The starting design is an 88-residue minibinder with four helices, modelled against an aldo/keto reductase from Pseudomonadota. Helix 2 runs along the target and makes the broadest contact, with the other helices touching neighbouring patches.

Target: MQYTQLGNTGLVVSRLALGGSTFTSGDTSLGAFYKVGPELVDELVGMALDAGVTYFDTADVYASGQSEELLGAALKPHRDRIVLSTKVGNRGAGNREILHSGLSRRHVLWSVDQSLRRLGTDWIDVLIVHRTDPFTPLEEQLEALDAVVRAGKVRYLAYSNWPAWVAATALGMQKAMGLARFTHGQMYYSLLGRDVERDTLPMMAHHALGMTVWSPLAYGFLAGKYSSEDMKRDDNRFANFDWLRFDREQAFALLPIMEEIAARAGCSMAQLAIAWLLGRRGVDAVLLGATKAHQLADNLGAVAVSLSDEDRARLDQATGIAPLYPSSDWVEEDGLVAKRLGEQRK

Starting binder: MTEDEKELEMLKELLEEFKKIYKEYQELVKEVDPNDDEGYEKIYKLKNKLSVMIKILMIDGGQVDGGLDVLSELFSVMDRSFFYQLMP

In silico complex, binder last:
Amino acid sequence: MQYTQLGNTGLVVSRLALGGSTFTSGDTSLGAFYKVGPELVDELVGMALDAGVTYFDTADVYASGQSEELLGAALKPHRDRIVLSTKVGNRGAGNREILHSGLSRRHVLWSVDQSLRRLGTDWIDVLIVHRTDPFTPLEEQLEALDAVVRAGKVRYLAYSNWPAWVAATALGMQKAMGLARFTHGQMYYSLLGRDVERDTLPMMAHHALGMTVWSPLAYGFLAGKYSSEDMKRDDNRFANFDWLRFDREQAFALLPIMEEIAARAGCSMAQLAIAWLLGRRGVDAVLLGATKAHQLADNLGAVAVSLSDEDRARLDQATGIAPLYPSSDWVEEDGLVAKRLGEQRK
Amino acid sequence: MTEDEKELEMLKELLEEFKKIYKEYQELVKEVDPNDDEGYEKIYKLKNKLSVMIKILMIDGGQVDGGLDVLSELFSVMDRSFFYQLMP
């Protein structure tokens, strides 16, 4: 297992993390194959711990809090040896209570207390703002987050799914107001989801923010097993795959390139996709979602995968994102300014 | 049956169960009275169950031979807006 500091903090995390978005103690009508219940959660947590995973992630809205309860129970014997994150600010499925959603001071304080109770712990290592709240003034949101840190209930703050300008504005306000700052962002990033490279990653580098990654397999697409015939089909069978926020033609053109590289590297397609992320500048940790022990075991093997510079360049060229104004990687053609600054800075 | 064939069959069964529950959810949402707290509690339970089922279908659908066809069908029976409420 590999380890790093989370952003510009002293908090050490494993570079792979276990996410609890599928954990539920709910209706048994789905059968054992179609739920990740208490017994499977214990097995997945045990497997992750044995592999050296120290970072575990959930959210208040996952299965209406069942994920927090299951993960908290499984981690209780290990609480002092792991990093535990959860989230606030997403409106739960079917939730009609306007006081118990978003990022108002009232809801943030209430939700953190509910999360501590469900997790069965006195503190959360990382509290993540799950998404934007367009109704609550940003100052109120940031003051509420600072309050739960000052109360000793939360150690570190992160955001998720924010535009870079909102995150940068919040960082500026936290500094100006003397509040606990965001230390990292949890963002979508994959071989087919590289939009964070336009503005988010440059902003994070500038502010020394870390990044943790959700959906490393592009909603599972990159782990898929395909026939050569499937990769060449142009029928309407996969028309709705644009819902996965990627170019369908680029996605299917990528798969044979990945198969060739994975075969040469002696790894699975899933392991290749995760290993590519682990080598990206600015990525601290990759969140793993699993519904079966063998999926998690395979994904955990990604830390042992080594990509050559040539293979990484082939993947980068196959998955490049279109430039959008005003996001650009401007570089001086002659390097004149950089060279002159280097010669004078002695 | 191979392990992949067993997993694909389970994934297809999960999709069929998703379709039944999603139809029930849509009908309840369409007809629920604003003052029917019990009706909204049922909608909430169904939506939560559907959320978990989508996450399992997404994770497994990419890891099983033939699973992409199951995902294609999932997207054909579900509203795009409902999907984006659950997958930020």
């Amino acid at each position: 297992m590999q380890y790093t500091q989370l952003g510009n903090t002293g908090l050490v995390v494993s570079r792979l993390a276990l996410g609890g978005s599928t954990f539920t103690s709910g209706d048994t009508s789905l059968g054992a194959f179609y739920k990740v219940g208490p017994e499977l959660v214990d097995e997945l947590v045990g497997m992750a711990l044995d592999a050296g995973v120290t970072y575990f992630d959930t959210a208040d809205v996952y299965a209406s809090g069942q994920s927090e309860e299951l993960l908290g129970a499984a981690l209780k014997p290990h609480r002092d040896r792991i990093v535990l994150s959860t989230k606030v600010g997403n409106r739960g499925a079917g939730n009609r209570e306007i006081l118990h959603s978003g990022l108002s001071r009232r809801h943030v304080l209430w939700s953190v207390d509910q999360s501590l109770r469900r997790l069965g712990t006195d503190w959360i290592d990382v509290l993540i703002v799950h998404r934007t709240d367009p109704f609550t003034p940003l100052e109120e949101q940031l003051e509420a987050l600072d309050a739960v840190v000052r109360a000793g209930k939360v150690r570190y703050l992160a955001y998720s799914n924010w535009p870079a300008w909102v995150a940068a504005t919040a960082l500026g306000m936290q500094k100006a107001m003397g509040l606990a700052r965001f230390t990292h962002g949890q963002m979508y990033y994959s071989l087919l989801g590289r939009d964070v490279e336009r503005d988010t990653l440059p902003m994070m580098a500038h502010h020394a923010l870390g990044m943790t990654v959700w959906s490393p397999l592009a909603y599972g697409f990159l782990a898929g097993k395909y026939s050569s015939e499937d990769m060449k089909r142009d029928d309407n069978r996969f028309a709705n795959f644009d819902w996965l926020r990627f170019d369908r033609e680029q996605a299917f053109a990528l798969l044979p390139i990945m198969e060739e590289i994975a075969a040469r590297a002696g790894c699975s397609m899933a392991q290749l996709a995760i290993a590519w992320l682990l080598g990206r500048r600015g990525v601290d940790a990759v969140l793993l979602g699993a519904t079966k022990a063998h999926q998690l075991a395979d994904n955990l093997g990604a830390v042992a995968v080594s990509l050559s510079d040539e293979d990484r360049a082939r993947l980068d060229q196959a998955t490049g994102i279109a430039p959008l104004y005003p996001s650009s990687d401007w570089v001086e053609e002659d390097g004149l300014v950089a060279k002159r600054l280097g010669e004078q800075r002695k | 049956m191979t392990e992949d064939e067993k997993e694909l069959e389970m994934l297809k069964e999960l999709l069929e169960e998703f379709k039944k529950i999603y139809k029930e959810y849509q009908e309840l949402v369409k007809e629920v009275d604003p003052n029917d707290d019990e009706g909204y509690e049922k909608i909430y339970k169904l939506k939560n169950k559907l959320s978990v089922m989508i996450k399992i279908l997404m994770i497994d659908g990419g890891q099983v031979d033939g699973g992409l066809d199951v995902l294609s069908e999932l997207f054909s029976v579900m509203d795009r807006s409902f999907f984006y409420q659950l997958m930020p």

All structures and outcomes here are computed, not measured, and may be mistaken. Swaps are always in the binder, and each mutant is built on and compared with the current lead, initially the starting design.

## Mutant 1

Problem: Binder G62, in helix 2, shares a backbone hydrogen bond with target G224. What would you expect from G62F?

Solution: Expect much stronger binding, probably. This becomes the current lead. The ring settles among target Y219, G220, F221, G224, F241 and L244, while the backbone bonds to target K225. Filling this aromatic pocket likely buries surface that glycine leaves open.

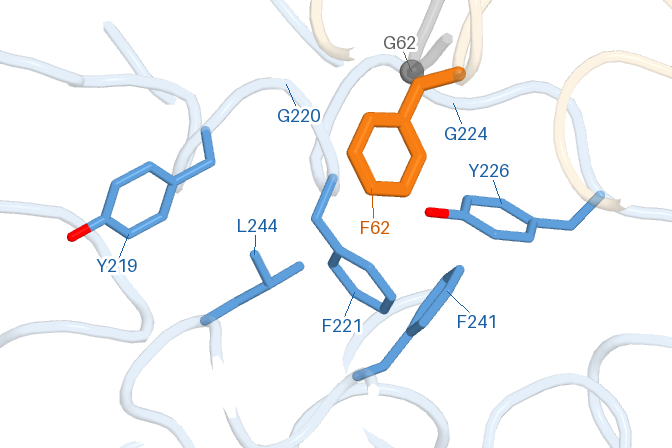
G62F beside target Y219, F221 and F241, with the old residue gray, the new orange and the target blue. Only one of the repeated predictions is pictured each time, with dashes for its possible hydrogen bonds; the description keeps to bonds found in a majority of the models.

## Mutant 2

Problem: Binder E41, in helix 2, forms a salt bridge with target R96. Does E41D strengthen or weaken the complex?

Solution: Neither appreciably, the prediction says, so the current lead stays. The shorter aspartate loses the bridge but still rests against R96, which may compensate.

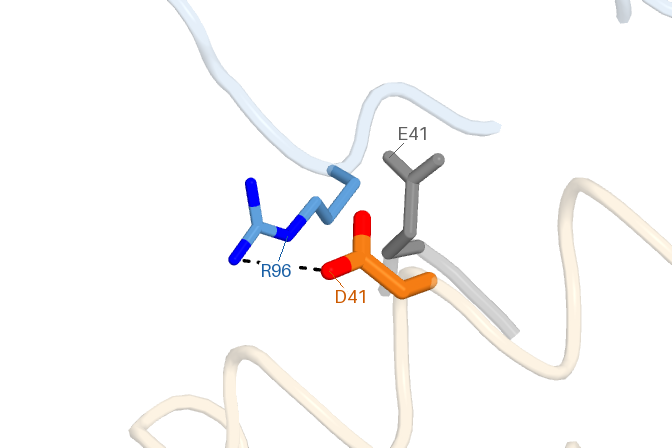
E41D beside target R96.

## Mutant 3

Problem: Binder E41 pairs with target R96, Q63 in helix 2 touches target Q295, and Y84 in helix 4 lies against target W243 and R245. Do E41Q, Q63N and Y84D make a weaker binder?

Solution: Yes, weaker as modelled. N63 gains a backbone bond to target K225, but Q41 loses the salt bridge, and D84 loses tyrosine's packing and its hydrogen bond to the W243 backbone. Either loss could be responsible.

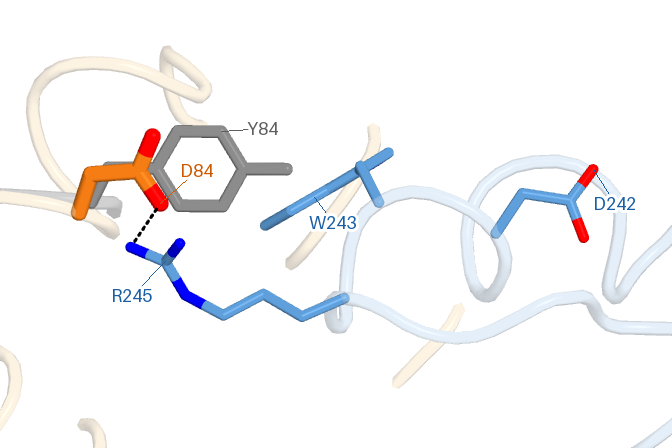
Y84D beside target W243 and R245.

## Mutant 4

Problem: Binder I59 and Q63, in helix 2, touch target T291 and Q295 respectively, and the terminal P88 touches target W214. Do I59M, Q63K and P88S compromise binding?

Solution: Yes, predicted binding suffers. K63 only grazes the target, yet M59 reaches target G289 and A290, and S88 hydrogen-bonds to target Y62, H130 and R131. The contacts do not readily explain the decline.

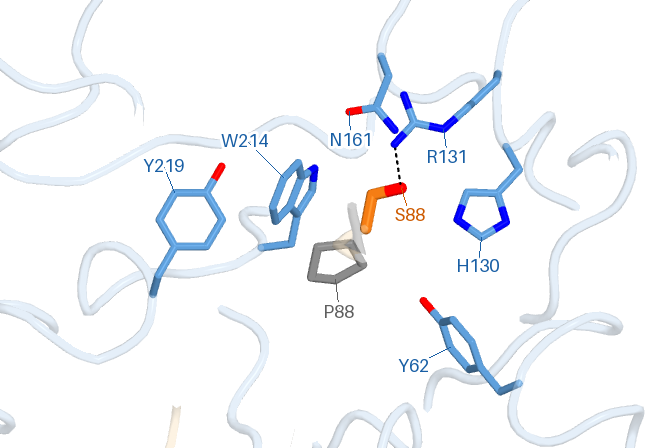
P88S beside target Y62, H130, R131 and W214.

## Mutant 5

Problem: Binder N48, in helix 2, hydrogen-bonds to target S64. What would you expect from N48L?

Solution: Expect weaker binding, likely. Leucine touches target V61 and S64, but its side chain cannot hydrogen-bond. Nonpolar contact seems a poor trade for a polar partner here.

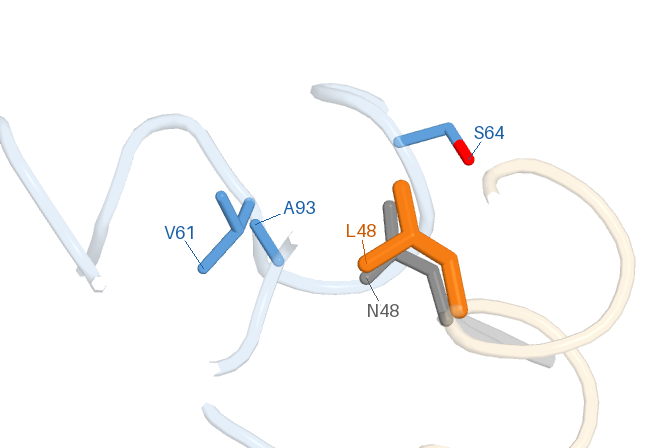
N48L beside target V61 and S64.

## Mutant 6

Problem: In binder helix 2, K45 grazes target S64, M58 leans on target Y219, and F62 fills the aromatic pocket. Do K45H, M58V and F62L strengthen or weaken the complex?

Solution: They are predicted to weaken it greatly. H45 has no lasting contact, V58 scarcely reaches Y219, and L62 stays in the pocket but loses target G220, G224 and K225. Smaller side chains probably underfill this region, though no swap is tested alone.

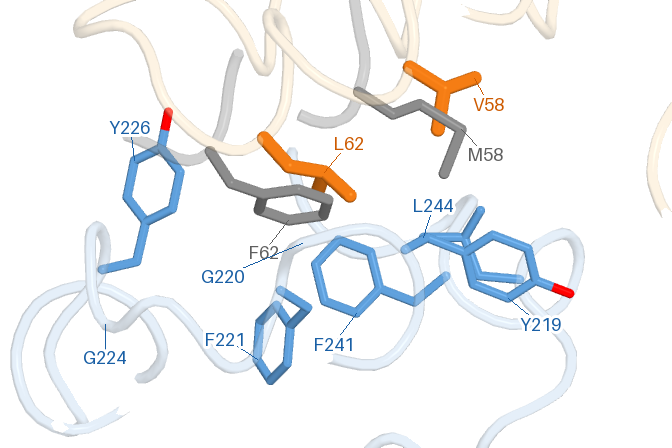
F62L and M58V beside target Y219, F221 and L244.

## Mutant 7

Problem: In binder helix 2, K49 skims target D27, V52 touches target A63, and M53 has no steady partner. Do K49D, V52L and M53I make a weaker binder?

Solution: No, a stronger one by prediction, and all three swaps join the current lead. D49 touches target T28 and hydrogen-bonds to the backbone and side chain of target S29. L52 meets target T22 and T24, and I53 meets target L30. Together they appear to fit this loop more closely, though their separate shares are unknown.

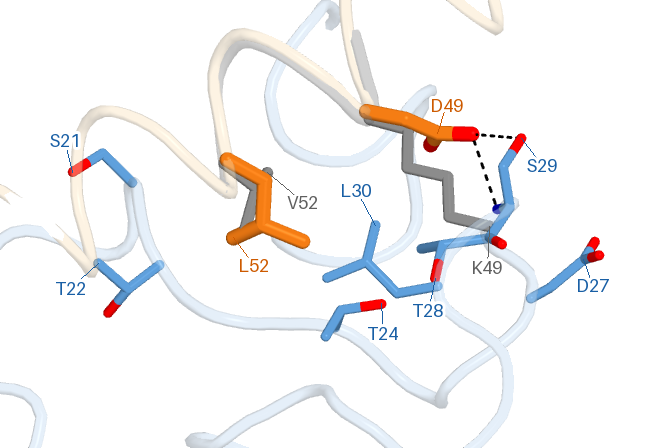
V52L and K49D beside target T22, T24, T28 and S29.

## Mutant 8

Problem: Binder E41 pairs with target R96, Q63 now only brushes the target, and loop residue M78 rests on target W243. Tell me if E41D, Q63K and M78T compromise binding.

Solution: Yes, computed binding falls sharply. All three new side chains make only glancing contact. Losing both the salt bridge and methionine's cover on W243 is a plausible cause.

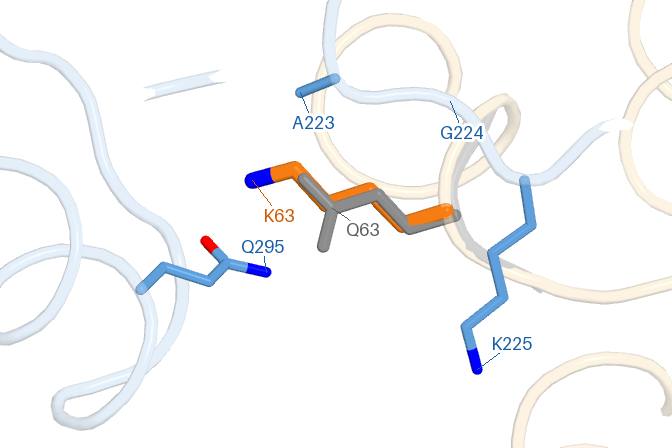
Q63K beside target A223, K225 and Q295.

## Mutant 9

Problem: Binder E41 pairs with target R96, I56 in helix 2 touches target K35 and T291, and Q63 skims the surface. What would you expect from E41L, I56Q and Q63Y?

Solution: Expect weaker binding, probably. L41 shifts to target N95, Q56 keeps only K35, and Y63 lies against target A223 and Q295. The lost charge pair and isoleucine packing may outweigh these additions.

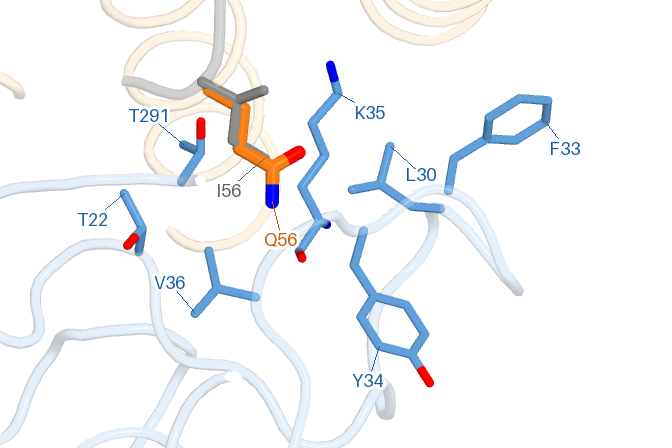
I56Q beside target K35 and T291.

## Mutant 10

Problem: Binder L14, in helix 1, brushes target L30 and F33. Binder F75, in helix 3, sits against target N240, F241, W243 and L244, and P88 touches target W214. Do L14P, F75W and P88A strengthen or weaken the complex?

Solution: They weaken the modelled complex greatly. P14 touches target Y34, W75 keeps much the same neighbours, and A88 loses W214. Proline may disrupt helix 1, but the bulkier ring or lost terminal contact could also contribute.

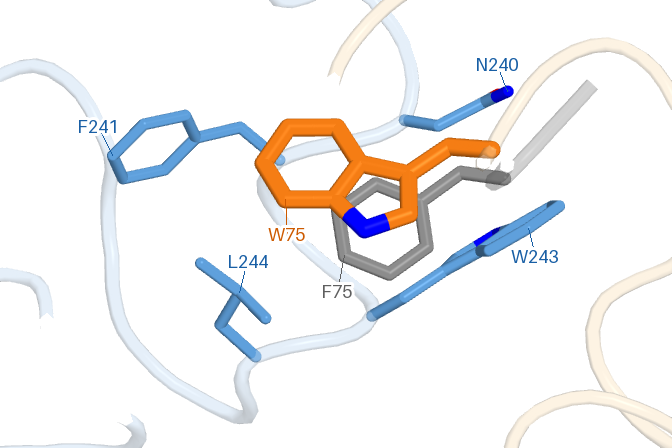
F75W beside target N240, F241, W243 and L244.

## Mutant 11

Problem: Binder E41 still pairs with target R96, but the current lead has changed since mutant 2. Does E41D now make a weaker binder?

Solution: Yes, weaker by prediction. Aspartate now has no steady contact, and binder E7 and D60 lose salt bridges to target K35. The shorter acid may be tolerable only while it can still reach R96.

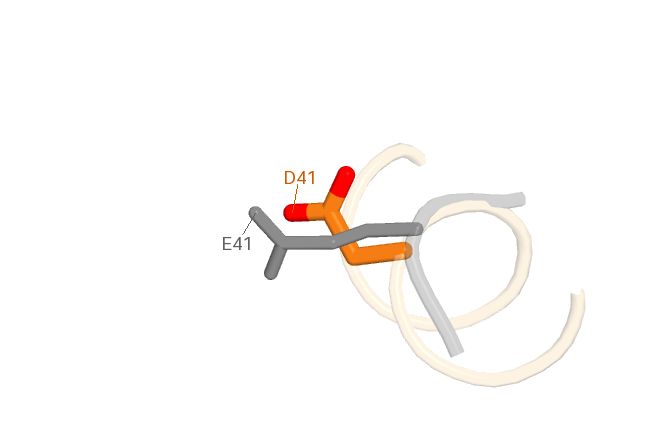
E41D, with the old binder laid onto the new pose and no target residue near enough to draw.

## Mutant 12

Problem: Binder K45 hydrogen-bonds to the backbone of target D27, D69 in helix 3 pairs with target R237, and Q85 in helix 4 grazes target R131. Do K45E, D69I and Q85I compromise binding?

Solution: Yes, predicted binding is badly compromised. I85 gains a backbone bond to R131, but E45 and I69 lose their partners. Reversing one charge and removing another likely costs two useful polar links.

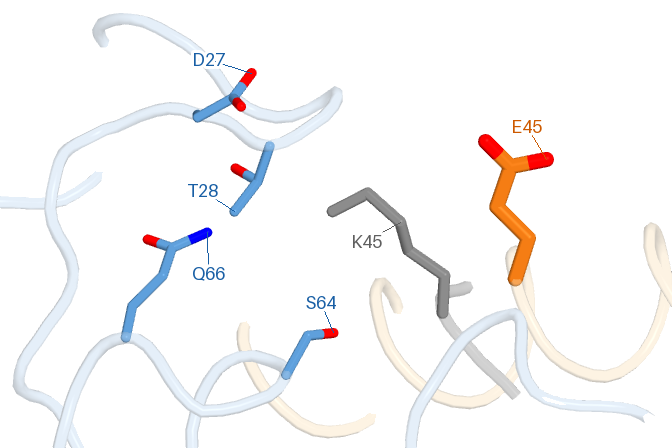
K45E beside target D27, T28 and S64.

## Mutant 13

Problem: Binder E13, in helix 1, skims target F33, N48 bonds to target S64, and F62 occupies the pocket. What would you expect from E13D, N48H and F62S?

Solution: Expect far weaker binding. D13 loses contact, and H48 touches target A63 without the S64 bond. S62 hydrogen-bonds to the backbone of target G220 but vacates the pocket. Mutants 1 and 5 suggest that the latter two swaps both hurt.

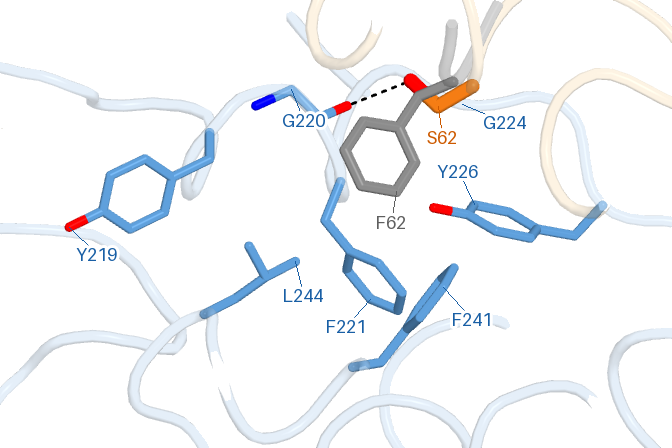
F62S beside target Y219, G220, F221 and F241.

## Mutant 14

Problem: Binder R80, in helix 4, lies against target W243. Does R80K strengthen or weaken the complex?

Solution: Neither: predicted binding is about the same, and the current lead stays. Lysine also rests on W243, suggesting that either long, positive side chain serves.

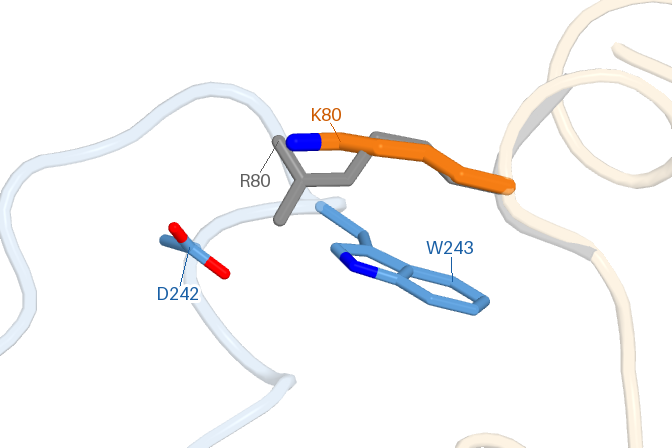
R80K beside target D242 and W243.

## What the target wants

The best design is mutant 7, which carries G62F, K49D, V52L and M53I and is predicted to bind far better than the start.

Final binder: MTEDEKELEMLKELLEEFKKIYKEYQELVKEVDPNDDEGYEKIYKLKNDLSLIIKILMIDGFQVDGGLDVLSELFSVMDRSFFYQLMP

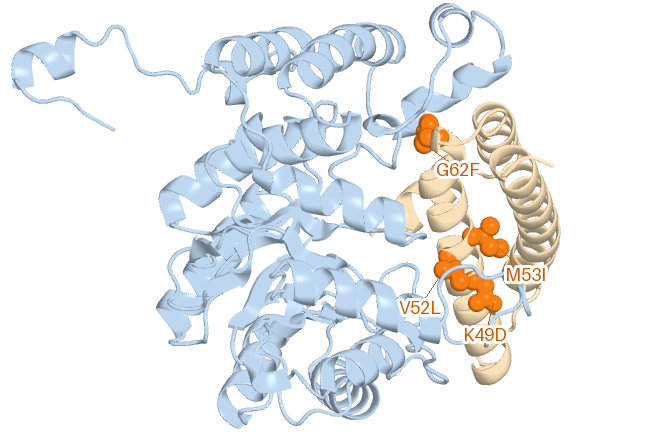
The final complex, with the target pale blue, the binder pale orange and the changed side chains as orange spheres.

Above all, the predictions favor phenylalanine at binder position 62, in the pocket lined by target Y219, F221 and F241. Along the target loop from T22 to L30, they favor binder D49, L52 and I53 as a set, combining a hydrogen-bond acceptor with branched nonpolar side chains. Single swaps also support binder N48 for bonding to target S64, and the reach of binder E41 toward target R96. Binder position 80 accepts arginine or lysine.

Less certainly, grouped swaps favor keeping the binder's charged K45 and D69, nonpolar I56, M58 and M78, aromatic F75 and Y84, and terminal P88. The predictions discourage shrinking side chains against the target's aromatic surfaces, replacing paired polar residues with nonpolar ones and, possibly, putting proline in helix 1.